The site on the TIR domain-containing protein of Sporocytophaga (CD-NTase-associated protein 12/Pycsar effector) posed a mixed chemical problem. Its largely helical surface set greasy isoleucine, leucine and methionine side chains among lysines and a glutamate. A binder had to cover the nonpolar parts while accommodating charged groups that are costly to take out of water.

Target sequence: MNTLIFFSISSGENFQYENTLLSSLKEQLTITTFFDFDNHSEGILFGYFSRILEENKKEDQNTMVIIEASESTTKGVIPFCETLLKSKDYVKAILIGEHAIVEKMLASLKSFNKVKNPDAQDLIALIQSSISNESASR

The starting design was a minibinder of 73 residues: MTQEERVDEIIDIVIIKAYRAYDAENNSLSEASFESVRNEVYDLVKGDDELEEAASRAFDEVRSDLGLALAAA

The two are predicted to dock like this:
């Protein structure tokens, strides 16, 4: 696994998020590719997201997807989840927070975890555990 | 493909098609669009009672989750 995608769900376009969590992930994980976007991103970024998943599937590589839900808004969420489900055998997902649509649509992923208010070390430990334990399912 | 894998695939197909239609209708889903999606999936599973039942249950769940009225005659 060499890719981590970070998707933010919020009701506004404000990127006031300090990204200290994402910065810690980049610093401490040995993953070579990071891509972050949000539910308000333009279609070209959703296109990059889809291409990353397709390339990793083609290379028989898993993709780690972190979903941070600070709001219950649905904008951009259904296209995001649909894209994940199309590659579901190659996706490991972690939902930070609560989001009814995400939880319903992604329930069938083989690796889908929910966490509430993790600090960076908790999240890193969960990601590393997922990387080391489930690669053999394919 | 095992029957269990076929059931899981049908459930995913129901979810994807229904939520795609819901999104296309601006977070609503008309009875006509719901029935169109339902008929499309039932054609895929026609002749397999277990898959038909799985699809039927998945559509009932979707209708409940999206807050759609149950179809009356």
């Amino acid at each position: 696994m060499n890719t981590l995608i970070f998707f933010s769900i919020s009701s506004g376009e404000n990127f006031q998020y300090e990204n200290t969590l994402l910065s810690s992930l980049k610093e401490q994980l040995t993953i070579t590719t990071f891509f972050d976007f949000d539910n308000h991103s333009e279609g070209i970024l959703f296109g990059y997201f889809s291409r990353i998943l397709e390339e990793n599937k083609k290379e028989d590589q898993n993709t780690m997807v972190i979903i941070e839900a600070s709001e219950s808004t649905t904008k951009g969420v259904i296209p995001f989840c649909e894209t994940l489900l199309k590659s579901k055998d190659y996706v490991k997902a972690i939902l930070i927070g609560e989001h009814a649509i995400v939880e319903k649509m992604l329930a069938s992923l083989k690796s889908f975890n929910k966490v509430k208010n993790p600090d960076a070390q908790d999240l890193i430990a969960l990601i590393q555990s997922s990387i080391s334990n489930e690669s053999a399912s394919r | 493909m095992t029957q269990e894998e076929r059931v899981d695939e049908i459930i995913d197909i129901v979810i994807i098609k229904a939520y795609r239609a819901y999104d296309a209708e601006n977070n609503s889903l008309s009875e006509a669009s719901f029935e169109s999606v339902r008929n499309e999936v039932y054609d895929l599973v026609k002749g397999d009672d277990e898959l038909e039942e799985a699809a039927s249950r998945a559509f009932d769940e979707v209708r409940s989750d999206l807050g759609l009225a149950l179809a009356a005659a």

All structures here were computed, and every effect on binding came from a calculation rather than an experiment. At the start, the binder's helix 1 lay against target Ile78, Glu82, Leu85, Lys88, Ile101, Met105 and Ser108. The following loop reached target Thr74, Ile78 and Pro79, and helix 3 met target Lys104. Each mutant was compared with the baseline, meaning the best design up to that point.

## Mutant 1: I15T

Binder Ile15, in helix 1, rested against target Met105, and I15T put a smaller, more polar residue there. The change was predicted to hurt binding. The mutant could not be placed on the target with confidence, so its contacts were unknown. Threonine keeps isoleucine's branching near the backbone but offers less hydrocarbon, which plausibly made it a poorer partner for methionine.

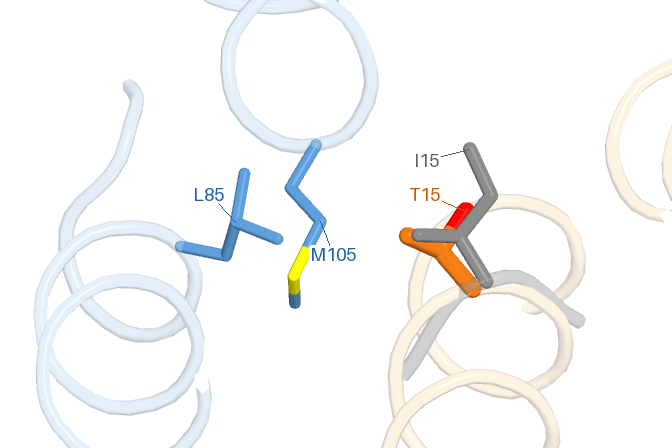
The I15T substitution near target Leu85 and Met105, with the old side chain in gray, the new one in orange and target residues in blue. Here and below, any dashes link polar atoms that lie close in one sampled model; the text goes by what most predictions agree on, which may be fewer bonds.

## Mutant 2: R20M

Binder Arg20, also in helix 1, formed a salt bridge with target Glu82 while sitting near the like charge of target Lys86. Swapping in R20M left an about equally good binder in the prediction, and the baseline stayed. Met20 lay against target Ile78 and Glu82. Losing the salt bridge may have been offset by this packing and by relief from the repulsion with Lys86.

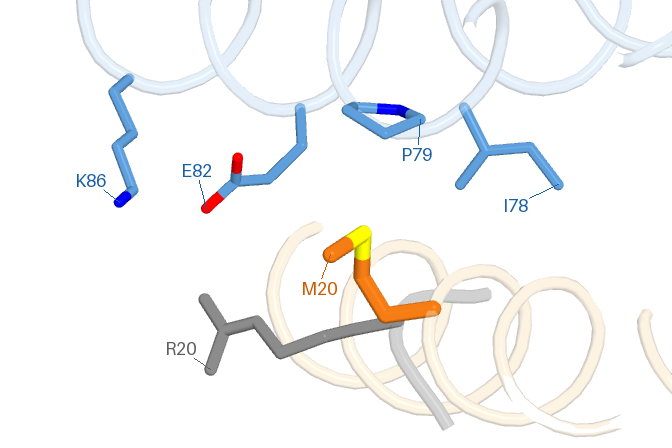
R20M beside target Ile78, Pro79, Glu82 and Lys86.

## Mutant 3: I15V

I15V shortened binder Ile15, the neighbor of target Met105, by a single carbon without adding polarity. Per the model, this probably lowered affinity. Again no reliable pose emerged. Since valine and threonine are similar in size and both lost ground, the hydroxyl could not be the whole explanation, and the position seemed to need isoleucine's reach.

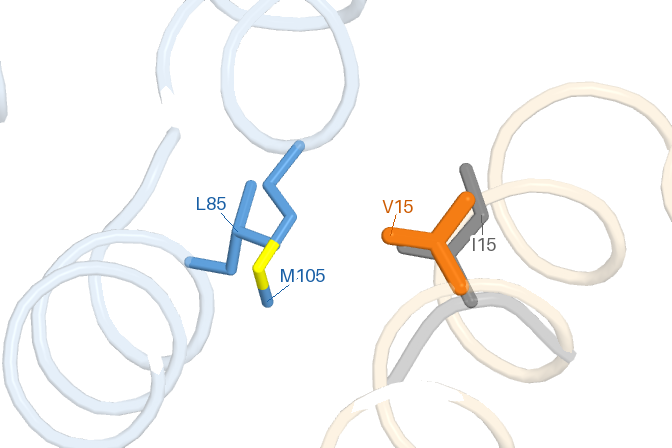
I15V with target Leu85 and Met105.

## Mutant 4: A69L

Binder Ala69, in helix 3, had no consistent contact with the target. With A69L made, the binder was expected to bind better. Leu69 reached target Ile101, likely covering nonpolar surface that alanine's methyl group was too short to touch. Leucine also sits comfortably in helices. This mutant became the baseline.

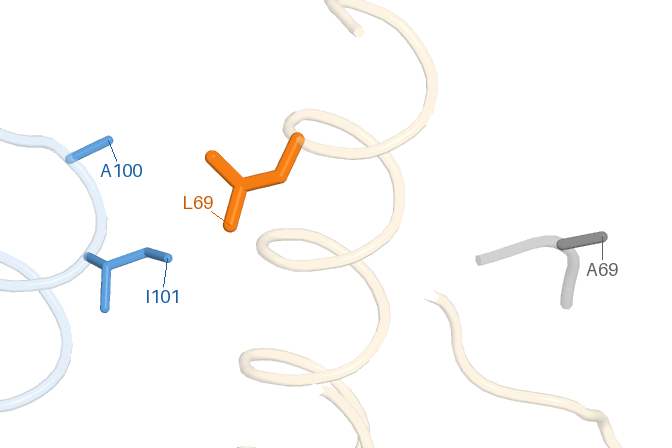
A69L near target Ala100 and Ile101, with the old binder laid onto the new pose.

## Mutant 5: D12A

Binder Asp12, in helix 1, lay against target Lys88, formed a salt bridge with it and hydrogen-bonded to target Ser108. The D12A change was roughly neutral for predicted binding and was not kept. Ala12 still touched Lys88, the polar bonds disappeared, and binder Ile15 gained contact with target Leu85. Those bonds may have been worth little because water competes for such groups, or the added packing may have compensated.

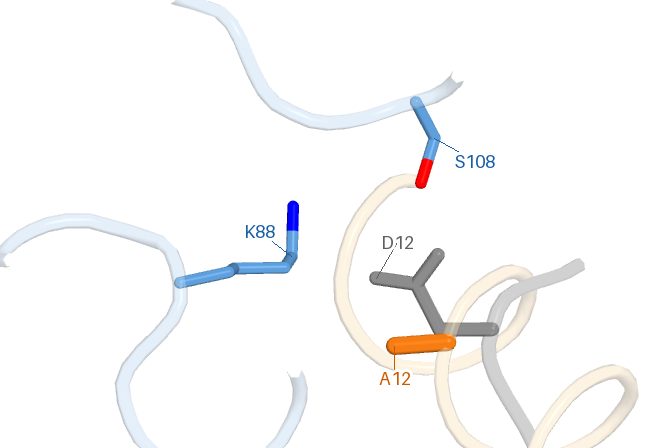
D12A beside target Lys88 and Ser108.

## Mutant 6: D23Y

Binder Asp23 sat in the loop after helix 1, against target Ile78. Swapping in D23Y gave a far weaker binder in the calculation. No trustworthy pose was found, so the cause remained uncertain. An aromatic ring might seem a natural partner for isoleucine, but it may have been too bulky here, or the loop may have relied on aspartate for its shape.

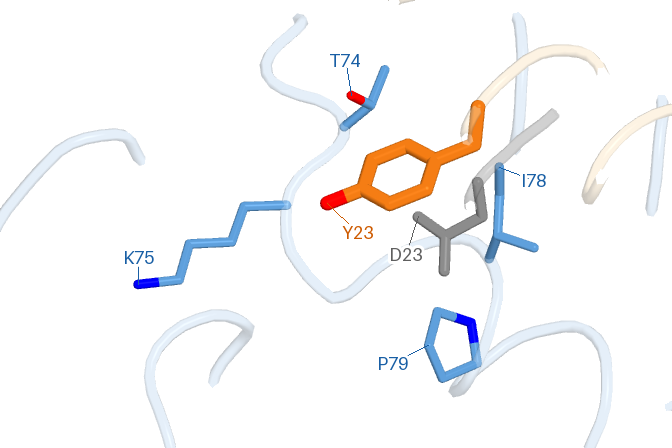
D23Y with target Thr74, Lys75, Ile78 and Pro79.

## Mutant 7: L68E

Binder Leu68, in helix 3, made no lasting contact with the target, and L68E replaced it with an acid. According to the model, this probably boosted affinity by a large margin. Glu68 formed a salt bridge with target Lys104, which was already paired with binder Asp65, roughly a helical turn away. Binder Leu69 also extended its packing to target Ala100 and Lys104.

The likely picture was that the acids held the lysine's charged tip while the leucine lay along its hydrocarbon stem. L68E joined A69L in the baseline.

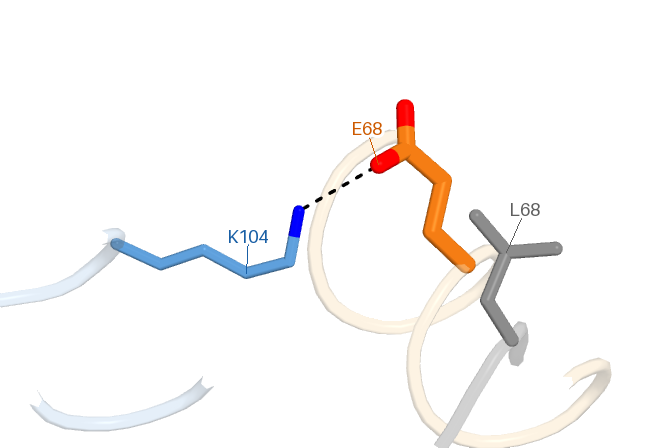
L68E next to target Lys104.

## Mutant 8: D8L

Binder Asp8, early in helix 1, only grazed target Lys88. Once D8L was made, the binder was predicted to bind worse. Leu8 was just as marginal a neighbor to Lys88, so the contacts did not explain the loss. Possibly the aspartate had supplied a longer-range attraction to the lysine, which leucine could not replace.

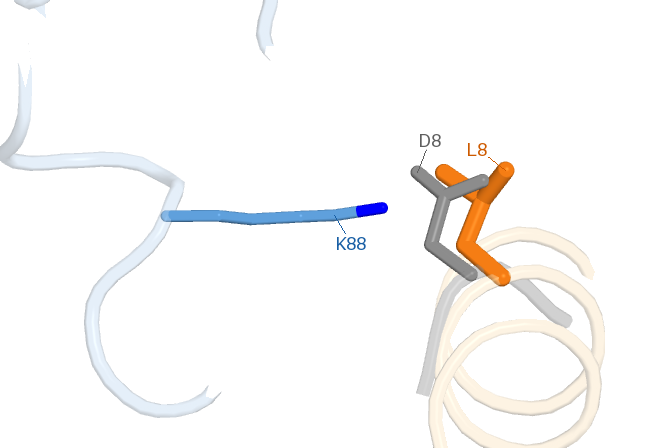
D8L near target Lys88.

## Mutant 9: G67E

Binder Gly67 lay in helix 3 without any steady contact with the target. The G67E change helped predicted binding, although Glu67 made no steady contact either. The loop shifted: binder Ala24 settled against target Thr74, while binder Asp23 left target Ile78 and binder Asn27 lost its hydrogen bond to Thr74.

These shifts did not clearly account for the gain. Glutamate favors a helix more than flexible glycine does, and added negative charge might suit a lysine-rich site, but both were only inferences. The baseline now carried G67E, L68E and A69L.

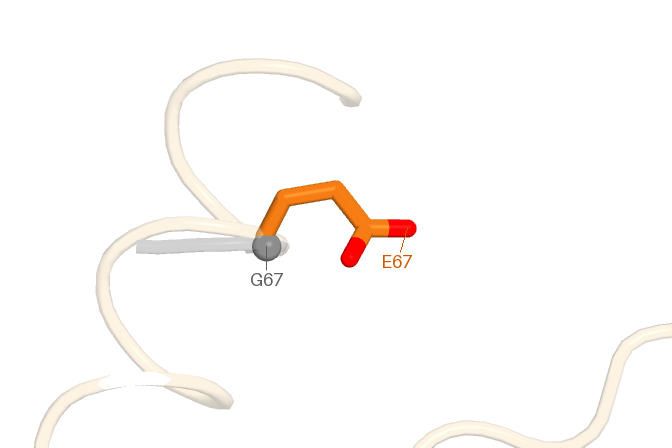
G67E, with no target residue close enough to be drawn.

## Mutant 10: R20K

R20K kept the positive charge of binder Arg20, which paired with target Glu82 near target Lys86. Swapping in lysine left a weaker predicted binder. Lys20 touched Glu82 and kept the salt bridge, but binder Ile15 lost target Leu85 and binder Ile16 lost Lys86. The loop also returned to its earlier contacts through Asp23 and Asn27, releasing Ala24 from target Thr74.

Since uncharged methionine had been tolerated on an earlier baseline, charge alone did not seem to decide this position. Arginine and methionine may both have supported the packing of helix 1 better than lysine did.

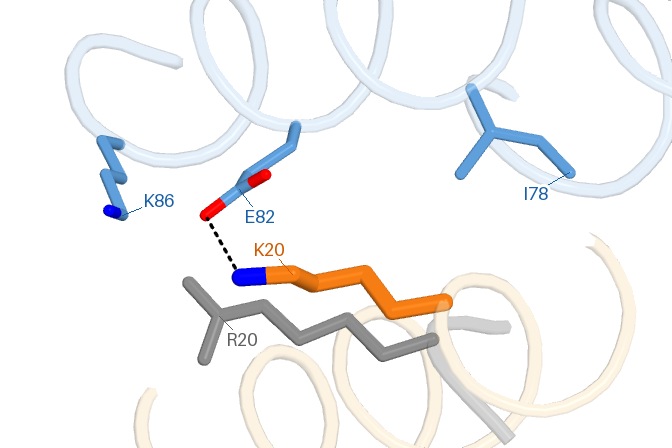
R20K with target Ile78, Glu82 and Lys86.

## Mutant 11: D65N

Binder Asp65, in helix 3, leaned on target Lys104 and formed a salt bridge with it. D65N kept nearly the same shape while removing the charge. Per the model, it probably lowered affinity a great deal. Asn65 still touched Lys104, but the salt bridge was gone. Binder Ile15 also lost target Leu85, and the loop reverted as before. The similar shapes pointed to charge as the important property, even with binder Glu68 available nearby.

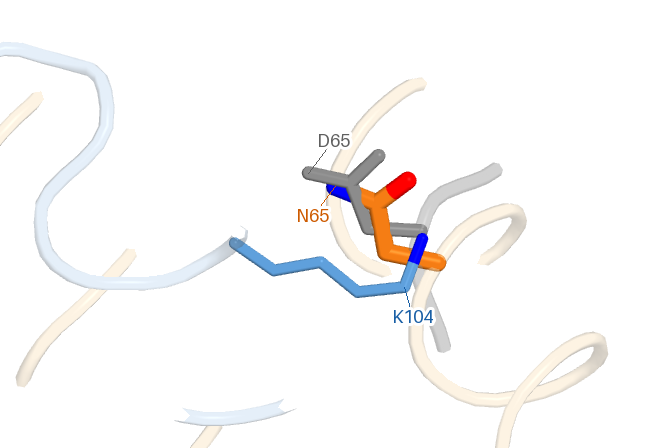
D65N next to target Lys104.

## Mutant 12: Y19F

Binder Tyr19, in helix 1, lay against target Ile78 and Met105 in this baseline. With Y19F removing its hydroxyl, the binder was expected to bind worse. Phe19 retained those neighbors and also touched target Ile101. Binder Ile16 lost target Lys86, and the loop reverted, with Asn27 now also resting on target Thr74.

No hydrogen bond from the tyrosine to the target had been seen, so the contacts gave no clear reason for the loss. Touching more nonpolar residues did not guarantee a better prediction.

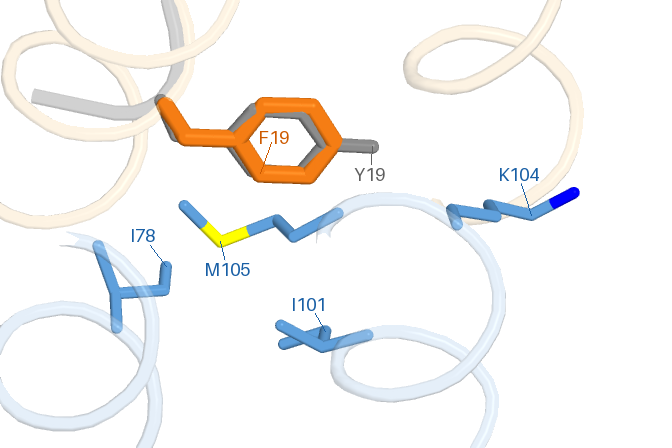
Y19F among target Ile78, Ile101, Lys104 and Met105.

## Mutant 13: I15T on the later baseline

I15T was tried again, with binder Ile15 now resting against target Leu85. The change hurt predicted binding here too. This time a pose was available, in which Thr15 touched target Leu85 and Met105, binder Ile16 lost target Lys86, and the loop reverted. The strengthened helix 3 may have helped hold the complex in place, but a short side chain still appeared to fill this nonpolar spot poorly.

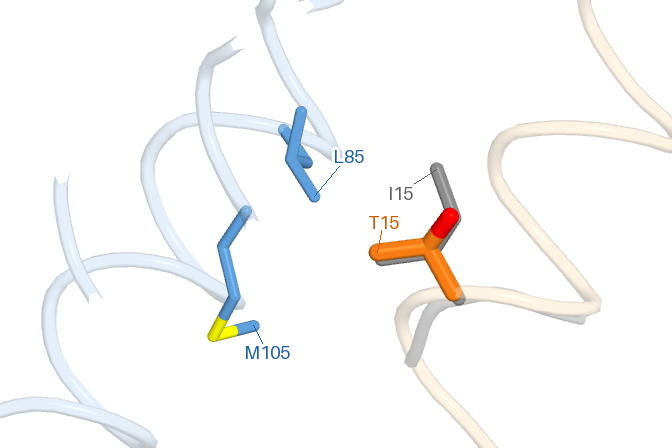
I15T on the later baseline, with target Leu85 and Met105.

## Mutant 14: I11V

Binder Ile11, in helix 1, had no persistent contact with the target. Swapping in I11V left a binder predicted to be about as good, and the baseline was retained. Val11 also stayed clear of the target. The same trimming had been costly at position 15, which suggested that the missing carbon mattered mainly where it faced the target.

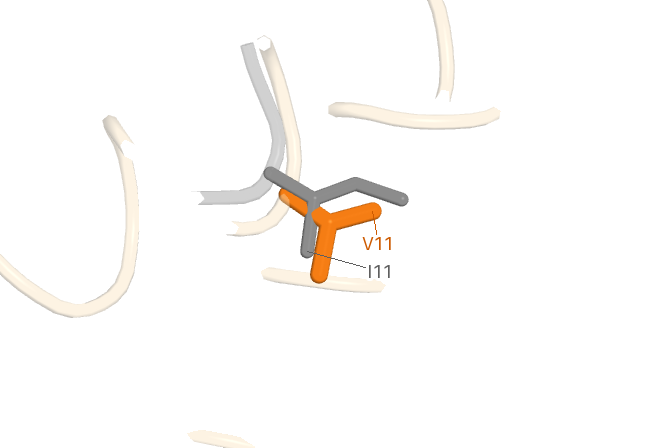
I11V, with no target residue near enough to be drawn.

## Mutant 15: I16L

Binder Ile16, in helix 1, fitted against target Glu82, Leu85 and Lys86. I16L kept its size and moved the branch outward. The model indicated that this probably cut affinity sharply. Leu16 kept Glu82 and Leu85 but lost Lys86, and binder Ile15 came away from Leu85. The loop reverted, and binder Tyr22 met target Ile78. Because the two residues are isomers, shape was the likely cause, with leucine perhaps seating helix 1 less snugly.

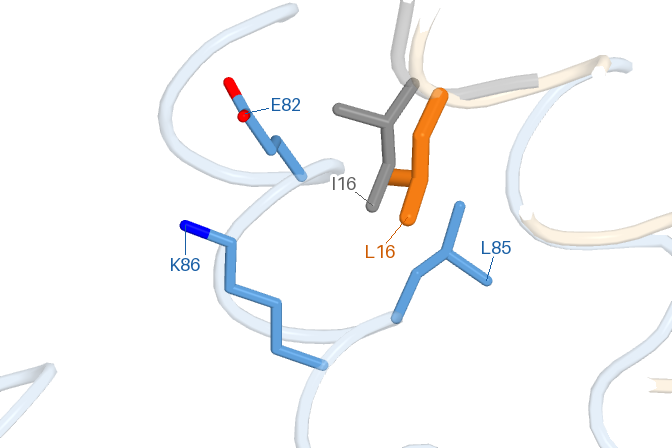
I16L against target Glu82, Leu85 and Lys86.

## Mutant 16: E68R

Binder Glu68 formed a salt bridge with target Lys104, and E68R reversed its charge. With this substitution, the binder was predicted to bind far worse. Arg68 put a positive charge beside the lysine, presumably turning attraction into repulsion. Binder Ile15 lost target Leu85, and binder Ile16 lost target Lys86. The loop reverted too, a shift shared by such different mutants that it said little about any one of them.

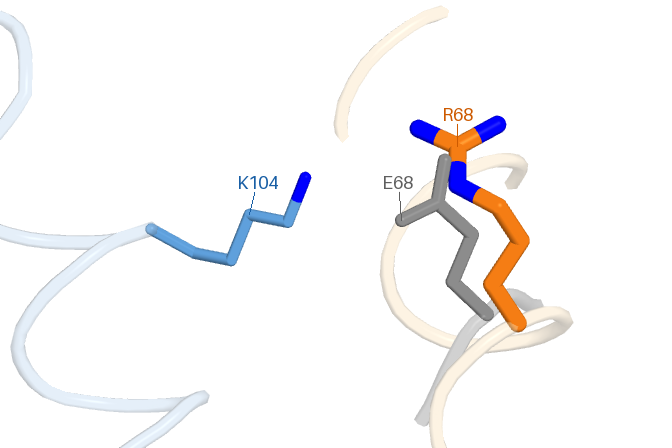
E68R next to target Lys104.

## What the target wanted

The best design overall was mutant 9, combining G67E, L68E and A69L in helix 3. Its modelled interface was confident, and it was predicted to bind far better than the start.

Final sequence: MTQEERVDEIIDIVIIKAYRAYDAENNSLSEASFESVRNEVYDLVKGDDELEEAASRAFDEVRSDLEELLAAA

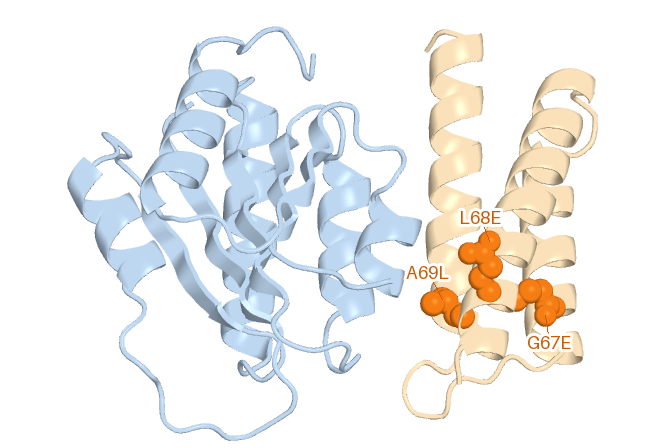
The final complex, with the target in pale blue, the binder in pale orange and side chains that differ from the start as orange spheres.

The predictions favored acids at binder positions 65 and 68 around target Lys104, with leucine at 69 covering target Ala100, Ile101 and that same lysine. They also preferred glutamate to glycine at 67, despite its lack of steady contact. On helix 1 they favored isoleucine at 15 and 16 against target Leu85, and tyrosine at 19 against target Ile78 and Met105. Arginine or methionine served at 20 beside target Glu82, while alanine at 12 and valine at 11 were tolerated.

The predictions argued against neutralizing Asp65 or placing a positive charge at 68, shortening Ile15, and introducing tyrosine at 23 or leucine at 8. They also disfavored the seemingly mild exchanges I16L, Y19F and R20K. Overall, they favored negative charge around target Lys104 and closely fitted side chains across the neighboring nonpolar surface.